The target is an antirestriction protein from Gammaproteobacteria.

Target sequence: MKTVKLHLRGRTFHQLYREWERERLLVSYKDVSVWEVERYGVKNVALFHRYFKSKMFLNRFMRGEALVYAWLSKLSPDYQGAYWDFYSLSNGSFYMAPRLDHSLHLTVGGNWFDADLSADAAGIVATLYSLCQLTSEMEGTDVGDVLIERYHSLRDFVRHHPEADLIYAAID

Starting nanobody, numbered sequentially along the chain: EVQLQASGGGLVQAGGSLRLSCAASRSLSSLLFMGWYRQAPGKQRELVASITIFDMTYYPDSVKGRFAISRDNAENTVYLQMNSLKPEDTAVYYCNTQLTPTRTFWGQGTQVTVSS

The predicted pose of the binder on its target:
């Protein structure tokens, strides 16, 4: 069993997970939040969901979404597909995660990471890898500057996650 | 740590072709992606091709259809095939790689000069 170490305030895993749930806002195809609906005046849930993806990856949202799926599949051989949830974070960043009720095993050859992560944490790792690639592709552009900010904001927000140590190890 | 060695640059006439090579000191299967960038005097560095560990490629519009990136895992080498070269392609070409989101490595540049 992998133990998530406490980085802040000496809290238990359960307390940290509840705080994590409070710090995120689910934005999914089926669970559009009141905040997202009011903000964007949405008349079409599918168009709203597509617009929200473009907020995450801007004009690279199709490539960004595809990269997230590809990275999870590569990093976790036991991943066999899922519906995906989108999360808005209180610091303005975002991530995607597969809707699964079990852990995924992830391996990263470059840094020798080899551990199980929750579906939520695995999604965060895949999102960080995808933003990293996109920011490299968009270097020197205004869009790239925003994507760089999203990458760093997501990475910074991970410190509140119960699995923060594992997530940081996976991208280190 | 990853060491990259770029080669294959030179002088070529407009309309010609060159193939750049970037040899890696580590297996390509352990790298997130590899990319080719170029920088002309007085200009910002720009990406001209990238390939991910999934063989997903990317090209900006300025080179799409003329440049092709490929990799050879047995040789630990990534190639950039440059066709239909134009004088505006003149630059120092650099390869880079990402081992993880936090670790990026660059090769030395190789000069490409396209004469009219």
């Amino acid at each position: 069993m992998k133990t998530v170490k406490l980085h802040l305030r000496g809290r238990t895993f359960h307390q940290l997970y509840r705080e994590w749930e409070r710090e995120r806002l689910l934005v999914s195809y089926k669970d559009v939040s009141v905040w997202e609906v009011e903000r964007y005046g949405v008349k079409n849930v599918a168009l709203f969901h597509r617009y929200f993806k473009s907020k995450m990856f801007l004009n690279r949202f199709m490539r960004g979404e595809a990269l997230v799926y590809a990275w999870l599949s590569k990093l976790s051989p036991d991943y066999q597909g899922a519906y995906w949830d989108f999360y808005s974070l209180s610091n303005g960043s975002f991530y995607m995660a597969p809707r699964l009720d079990h852990s995924l095993h992830l391996t990263v050859g470059g840094n020798w990471f080899d551990a199980d992560l929750s579906a939520d944490a695995a999604g965060i790792v895949a999102t960080l890898y995808s933003l990293c690639q996109l920011t490299s592709e968009m270097e020197g552009t205004d869009v790239g500057d925003v994507l760089i900010e999203r990458y760093h904001s997501l990475r910074d927000f991970v410190r509140h996650h119960p699995e923060a140590d594992l997530i940081y190890a996976a991208i280190d | 740590e990853v060491q990259l060695q770029a080669s294959g640059g030179g002088l070529v006439q407009a309309g010609g072709s060159l193939r750049l090579s970037c040899a890696a000191s580590r297996s390509l299967s352990s790298l997130l992606f590899m990319g080719w960038y170029r920088q002309a005097p007085g200009k910002q560095r720009e990406l001209v091709a990238s390939i991910t560990i999934f063989d997903m490629t990317y090209y900006p519009d300025s080179v799409k259809g003329r440049f092709a990136i490929s990799r050879d895992n047995a040789e630990n080498t990534v190639y950039l095939q440059m066709n239909s070269l134009k004088p505006e392609d003149t630059a120092v070409y650099y390869c880079n790689t990402q081992l993880t989101p936090t670790r990026t490595f660059w090769g030395q540049g190789t000069q490409v000069t396209v004469s009219s």

All structures and effects on binding described here were computed, not measured.

## Step 1: Position 54

Changing Phe54 to Tyr, in the binder's CDR2 loop, left predicted affinity about the same. The new ring kept contact with target Trp71 and Lys74, traded Ala70 for Leu75, and hydrogen-bonded to the backbone of Thr107 and Gly109. However, the nanobody shifted and its Ile53 lost its packing, which may have offset the new bonds. The starting sequence remained the best design so far.

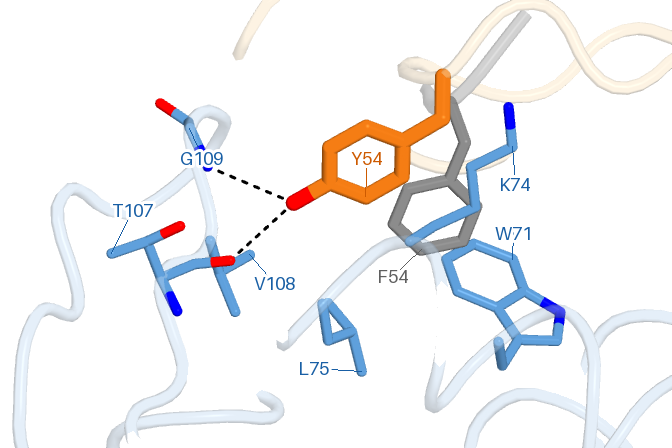
Phe54 to Tyr near target Trp71, Lys74, Thr107 and Gly109, with the old binder laid onto the new pose (old side chain gray, new one orange, target residues blue). Dashes in these pictures mark polar contacts in a single prediction; a bond that most other predictions lack is treated as absent in the text.

## Step 2: Position 102

With Thr102 to Phe, in CDR3, the design ranked about the same, and the change was not kept. The threonine's hydrogen bond to the backbone of target Ile171 gave way to packing against Cys132 and Tyr151. Binder Thr100 also lost its bond to target Ile171, and binder Arg103 its salt bridge to target Asp172. Hydrophobic gains and polar losses apparently balanced.

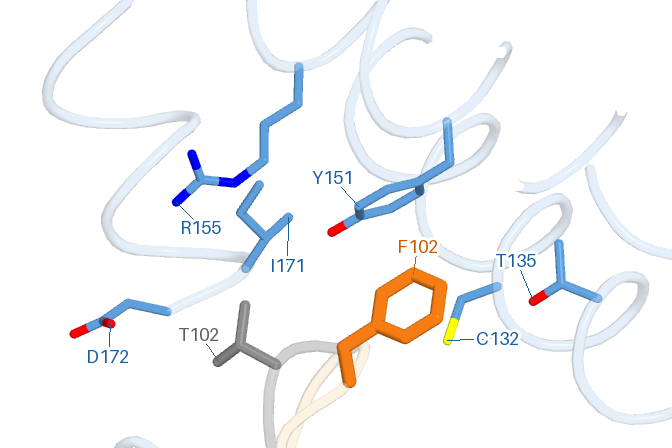
Thr102 to Phe beside target Cys132, Tyr151, Ile171 and Asp172.

## Step 3: Positions 52, 54 and 58

Thr52 to Asp, Phe54 to Ile and Tyr58 to Val, all in CDR2, made no clear difference to predicted affinity and were set aside. Asp52 formed a salt bridge with target Arg63 but sat near the like-charged Glu137. Ile54 retained only target Ala70, and Val58 just grazed target Glu137, where the tyrosine had packed. Repulsion and lost packing may have cancelled any benefit of the salt bridge.

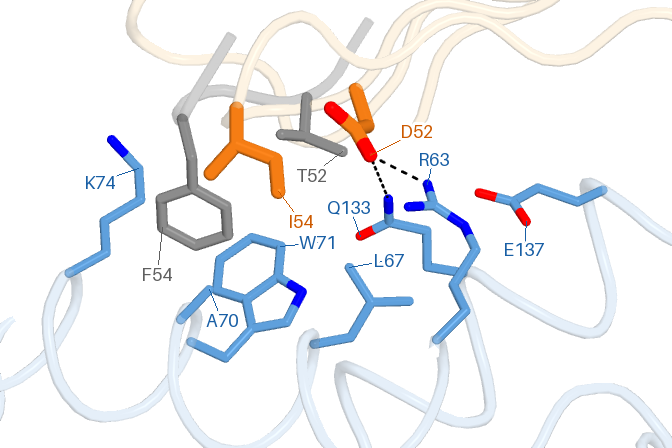
Thr52 to Asp and Phe54 to Ile among target Arg63, Ala70, Trp71 and Glu137.

## Step 4: Position 103

Predicted affinity fell with Arg103 to Ile, in CDR3, so the arginine stayed. It had rested against target Asp172 and paired with its negative charge, which isoleucine cannot do. The variant could not be placed reliably on the target. Since step 2 lost the salt bridge at no net cost, that bond may be only part of the explanation.

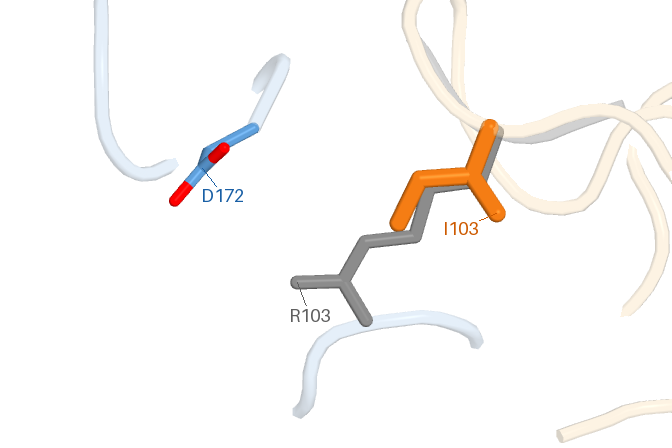
Arg103 to Ile next to target Asp172.

## Step 5: Positions 54 and 98

Phe54 to Leu in CDR2, together with Gln98 to Phe in CDR3, ranked better and gave a new best design so far. Leu54 covered the same target residues as before: Ala70, Trp71 and Lys74. Where Gln98 had only skimmed target Cys132 and Ser136, Phe98 settled against them. Fuller coverage of that helix was a plausible cause, although this step alone could not separate the changes.

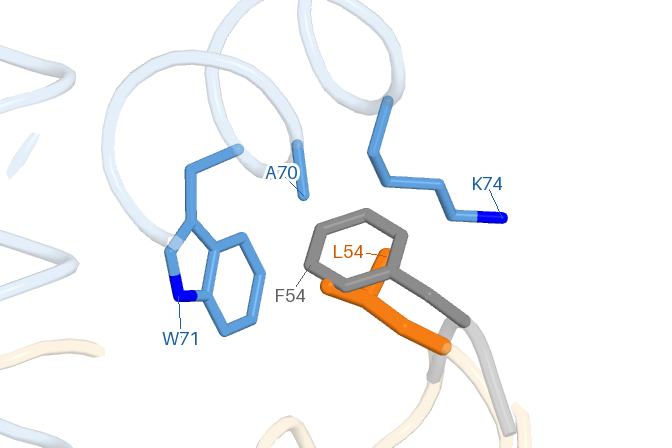
Phe54 to Leu with target Ala70, Trp71 and Lys74.

## Step 6: Positions 50, 58 and 98

Ser50 to Asp and Tyr58 to Leu in CDR2, with Phe98 to Arg in CDR3, were expected to reduce affinity greatly and were discarded. Leu58 still met target Glu137, but Asp50 found no stable partner, placing an acid where serine had brushed that glutamate. Arg98 exchanged the ring's packing for a hydrogen bond to target Ser136, and binder Arg45 lost a salt bridge to target Glu139. Poorly matched charges may have outweighed the packing gained in CDR1.

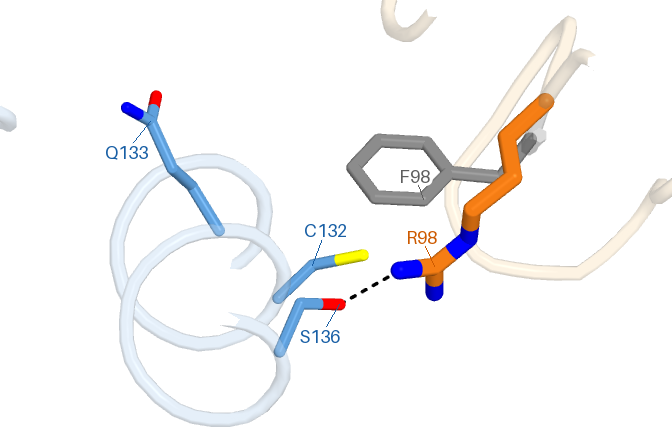
Phe98 to Arg beside target Cys132, Gln133 and Ser136.

## Step 7: Positions 30, 54 and 99

Ser30 to Gly, Leu54 to Trp and Leu99 to Asp, one in each CDR, made the design far less likely to bind, by the model, and none was retained. Leu54 had lain against target Ala70, Trp71 and Lys74, and Leu99 against target Gly110. No dependable complex emerged, so excess bulk at 54, a charge at 99 and a looser CDR1 all remained possible causes.

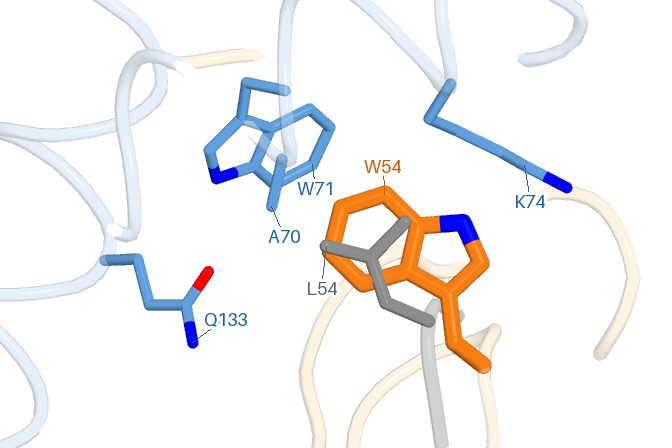
Leu54 to Trp near target Ala70, Trp71, Lys74 and Gln133.

## Step 8: Positions 99 and 101

Predicted affinity decreased with Leu99 to Ser and Pro101 to Leu in CDR3, and both were dropped. The small serine nearly lost touch with target Gly110. Leu101 occupied the proline's pocket, formed by target Tyr129, Cys132, Tyr151 and Ile171, and also reached Leu128. Hydrogen bonds rearranged: binder Thr100 and Thr102 lost theirs to the target Ile171 backbone, while Leu101 gained one there and Thr102 bonded to target Asp172. This reshuffling or the lost packing at 99 could have been responsible.

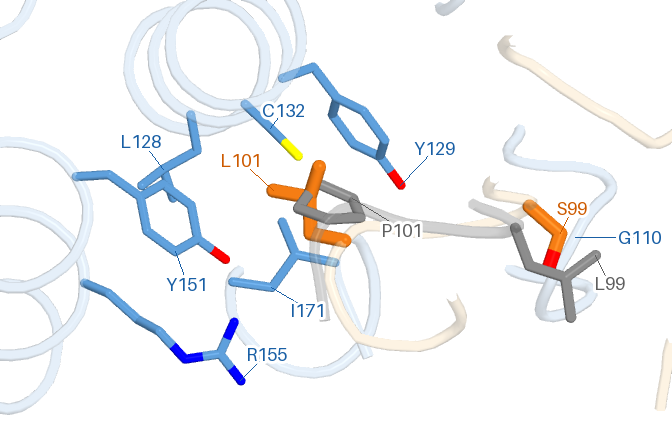
Pro101 to Leu and Leu99 to Ser with target Gly110, Leu128, Tyr129, Tyr151 and Ile171.

## Step 9: Positions 53 and 58

The CDR2 pair Ile53 to Leu and Tyr58 to Arg ranked worse and went no further. Leu53 held on to target Trp71 but lost Lys74. Arg58 still lay against target Glu137, yet also approached the positive Arg63. The nanobody shifted, gaining CDR1 contacts while its Thr100 lost packing against target Asn111 and Asp172. As in step 3, the target's mixed charges may have made a charged side chain hard to accommodate.

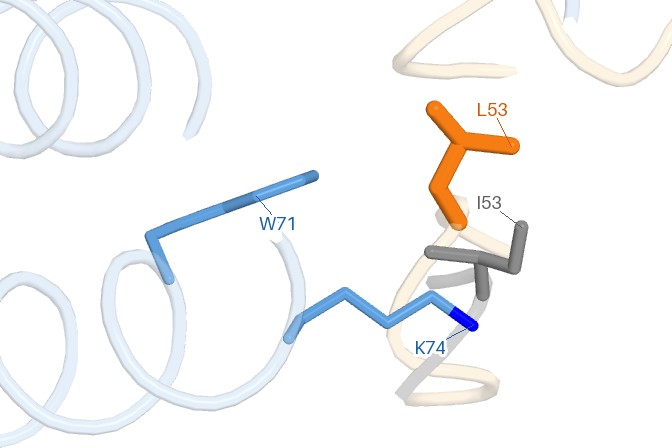
Ile53 to Leu beside target Trp71 and Lys74.

## Step 10: Positions 99 and 100

After Leu99 to Asn and Thr100 to Tyr in CDR3, predicted affinity fell steeply, and the best design so far stood. Leu99 had covered target Gly110, while Thr100 had fitted against target Asn111 and Asp172 and bonded to the backbone of Ile171 and Asp172. Tyrosine is probably too long to reproduce those bonds, but without a trustworthy pose neither change could be singled out.

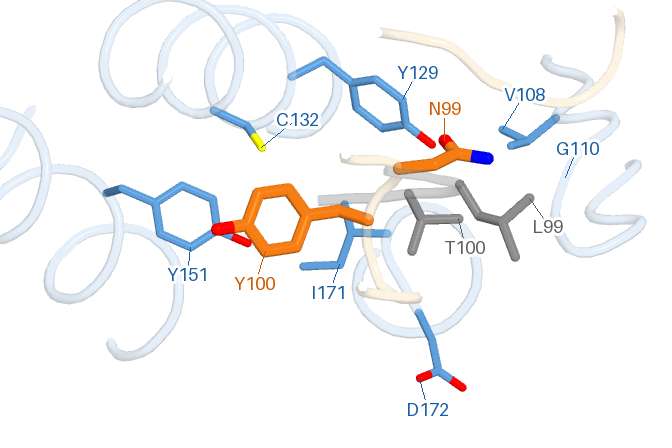
Thr100 to Tyr and Leu99 to Asn, laid onto the earlier design's pose, near target Gly110, Ile171 and Asp172.

## Step 11: Positions 32, 33 and 101

Leu32 to Val and Phe33 to His in CDR1, plus Pro101 to Arg in CDR3, ranked far worse and were rejected. Leu32 had contacted target Trp71 and Tyr129, and Phe33 had met target Ser136. The variant's placement was uncertain. A long, charged arginine seemed ill suited to the proline's largely hydrophobic pocket, though the CDR1 changes could also have contributed.

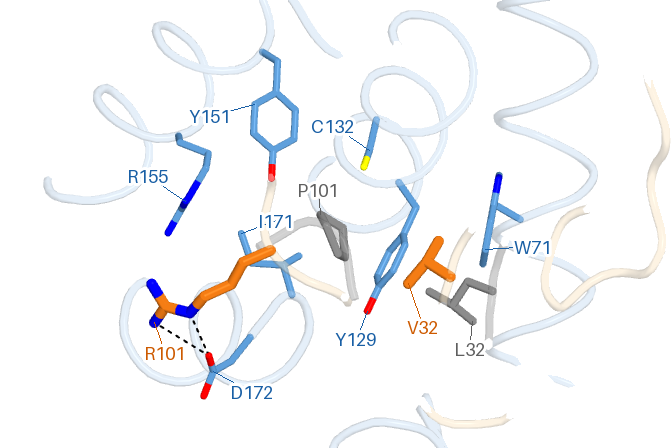
Pro101 to Arg and Leu32 to Val among target Trp71, Tyr129, Cys132 and Tyr151.

## Step 12: Position 101

Pro101 to Tyr, made alone, sharply decreased predicted affinity, so proline was retained. Its compact ring had nestled among target Tyr129, Cys132, Tyr151 and Ile171, whereas the tyrosine variant had no convincing bound arrangement. Here the loss belonged to a single change, suggesting that the pocket lacked room for a large aromatic side chain.

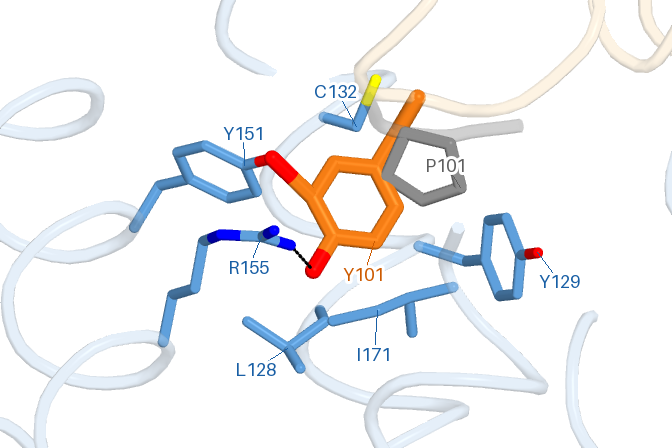
Pro101 to Tyr with target Tyr129, Cys132, Tyr151 and Ile171.

## Step 13: Position 98

With Phe98 to Met in CDR3, the design was about as likely to bind, by the model, and phenylalanine stayed. Methionine preserved the packing against target Cys132 but not Ser136. This suggested that hydrophobic contact with the cysteine mattered more than an aromatic ring as such.

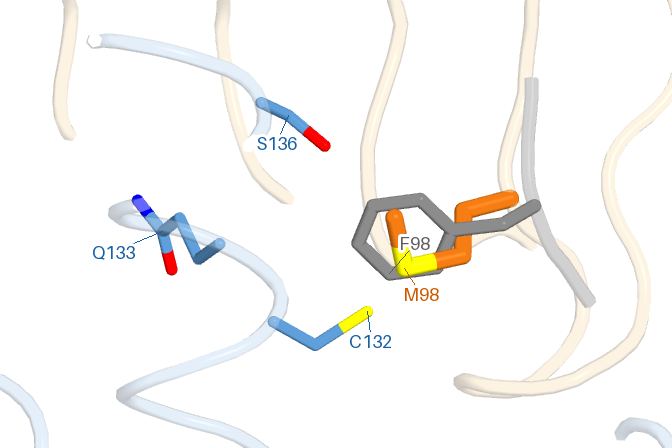
Phe98 to Met beside target Cys132, Gln133 and Ser136.

## Step 14: Positions 101, 102 and 103

Pro101 to Tyr, Thr102 to Asp and Arg103 to Tyr were together expected to reduce affinity severely and were not adopted. This stretch of CDR3 had filled the pocket, bonded to the backbone of target Ile171 and leaned on Asp172. No reliable pose was found. Tyr101 alone had caused a large loss, so the result said little about the other changes.

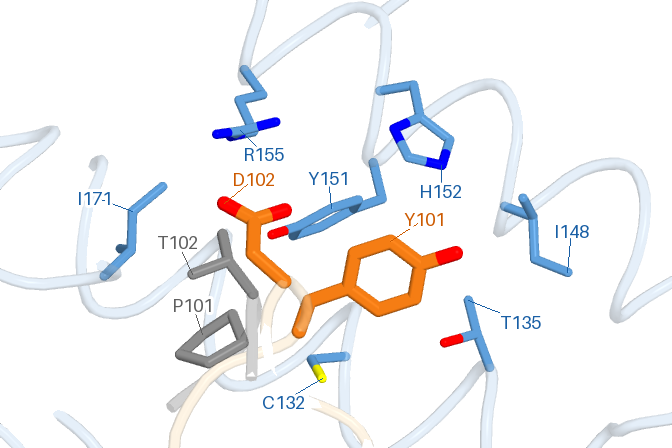
Pro101 to Tyr and Thr102 to Asp, laid onto the earlier design's pose, near target Cys132, Tyr151, Arg155 and Ile171.

## Step 15: Position 54

Predicted affinity rose with Leu54 to Phe, which restored the original CDR2 residue and became part of the best design so far. Both side chains contacted target Ala70, Trp71 and Lys74, but the broader ring may have fitted them more closely. Binder Phe98 gained contact with target Trp71 and Gln133, and binder Phe33 with Gln133, while binder Thr52 and Ile53 lost some packing.

The design now differed from the start only by Gln98 to Phe. That isolated it as beneficial and implied that step 5 had improved despite Leu54.

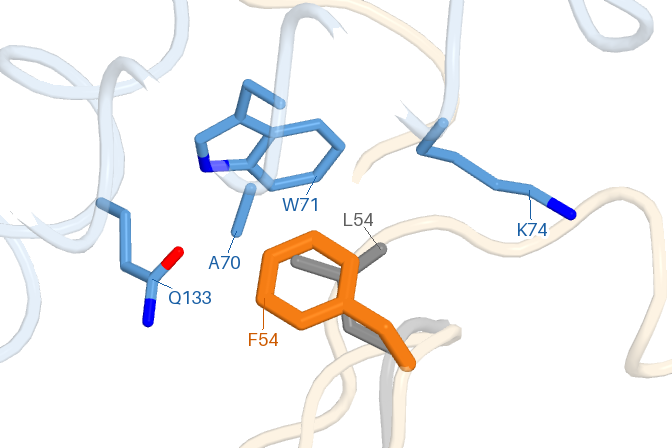
Leu54 to Phe with target Ala70, Trp71, Lys74 and Gln133.

## Step 16: Positions 26 and 99

A design with Arg26 to Lys in CDR1 and Leu99 to Phe in CDR3 ranked far worse and was abandoned. Arg26 had made only glancing contact with target Gly109, Gly110 and Trp112, and Lys26 made none consistently. Phe99 rested on target Gly110 just as leucine had. These small differences did not explain so large a loss.

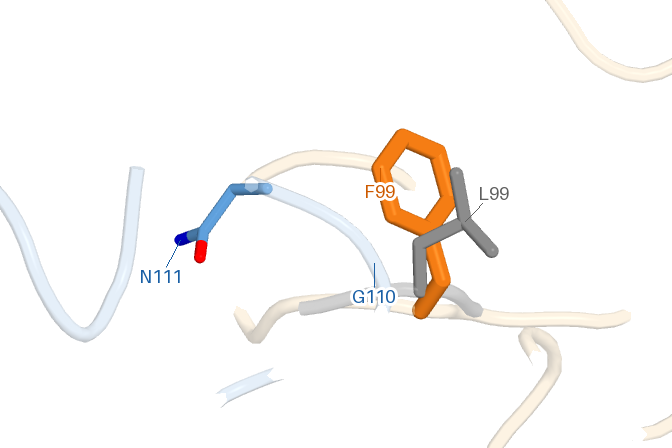
Leu99 to Phe near target Gly110 and Asn111.

## Step 17: Positions 30, 53 and 101

Ser30 to Asn, Ile53 to Val and Pro101 to Val, one in each CDR, greatly increased predicted affinity, and all were carried forward. Asn30 packed against target Gly109, where serine had hardly reached that loop. Val53 touched target Trp71 as well as Lys74, and Val101 kept the proline's pocket contacts, as might be expected of another compact hydrophobic residue.

Elsewhere, the backbone of binder Thr57 gained a hydrogen bond to target Arg63, although binder Phe98 lost its newest contacts and Thr100 its bond to target Ileu171. A closer overall fit was plausible, but no single change could be credited.

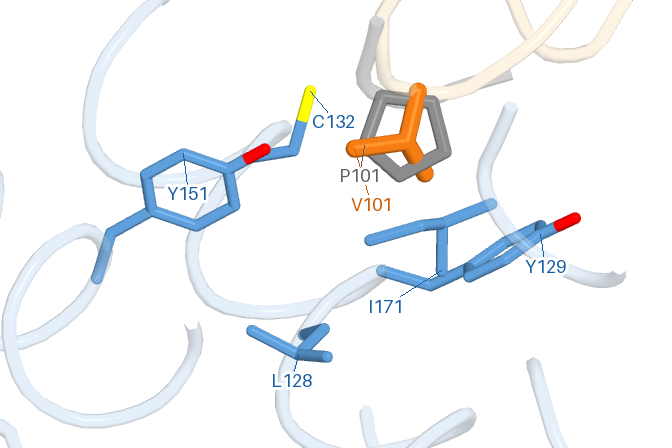
Pro101 to Val among target Leu128, Tyr129, Cys132, Tyr151 and Ile171.

## Step 18: Positions 53, 56 and 100

Val53 to Trp and Met56 to Trp in CDR2, with Thr100 to His in CDR3, left the design far less likely to bind, by the model, and were not kept. Val53 had fitted against target Trp71 and Lys74, Met56 against target Leu67, and Thr100 against target Asn111 and Asp172. Each replacement was larger, so crowding was a reasonable guess, but the modelled complex was too uncertain to confirm it.

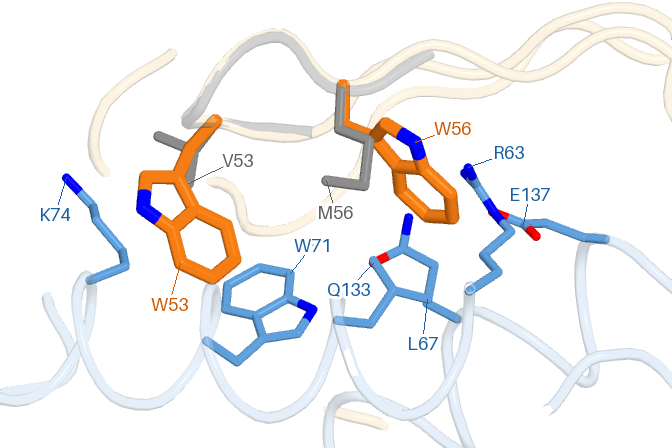
Val53 to Trp and Met56 to Trp, laid onto the earlier design's pose, near target Arg63, Leu67, Trp71 and Lys74.

## The final design

The best design overall came from step 17 and ranked far better than the start. It carried Ser30 to Asn, Ile53 to Val, Gln98 to Phe and Pro101 to Val, and its interface was predicted with confidence.

Final sequence: EVQLQASGGGLVQAGGSLRLSCAASRSLSNLLFMGWYRQAPGKQRELVASITVFDMTYYPDSVKGRFAISRDNAENTVYLQMNSLKPEDTAVYYCNTFLTVTRTFWGQGTQVTVSS

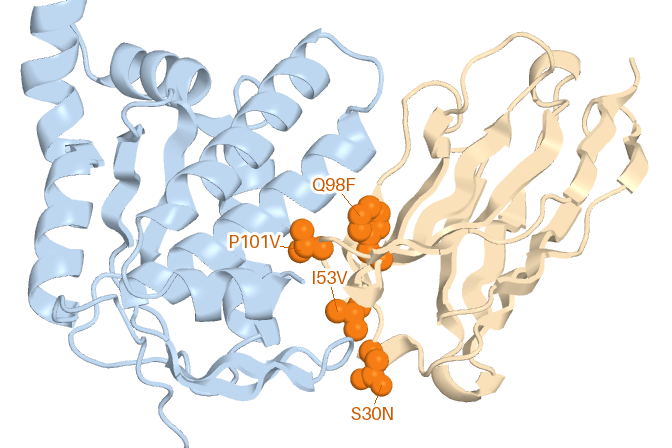
The whole final complex, with the target pale blue, the binder pale orange and side chains that differ from the start as orange spheres.

## What the predictions favored

In CDR3, the predictions favored a compact hydrophobic residue, valine or proline, at binder position 101, in the pocket of target Tyr129, Cys132, Tyr151 and Ile171. Position 98 suited phenylalanine or methionine against target Cys132. Around them, binder Leu99 covered target Gly110, while Thr100 and Thr102 engaged the end of the target chain through packing and backbone hydrogen bonds. Arginine was preferred to isoleucine at 103, near target Asp172.

On the target helix bearing Leu67, Ala70, Trp71 and Lys74, the predictions favored hydrophobic cover from binder Leu32, Val53, Phe54 and Met56, with phenylalanine preferred to leucine at 54. The best design also placed its Asn30 against target Gly109 and kept an uncharged Tyr58 against target Glu137.

The clearest thing to avoid was tyrosine at 101. Every variant that altered binder Leu99 or Thr100 also ranked lower, as did those with tryptophan in CDR2 or arginine at 98 or 101, though these always came with other changes. Designs with new charges near target Arg63 and Glu137 never improved the ranking. Overall, the predictions favored closely fitting, mostly hydrophobic side chains over the bulkiest residues or added charge.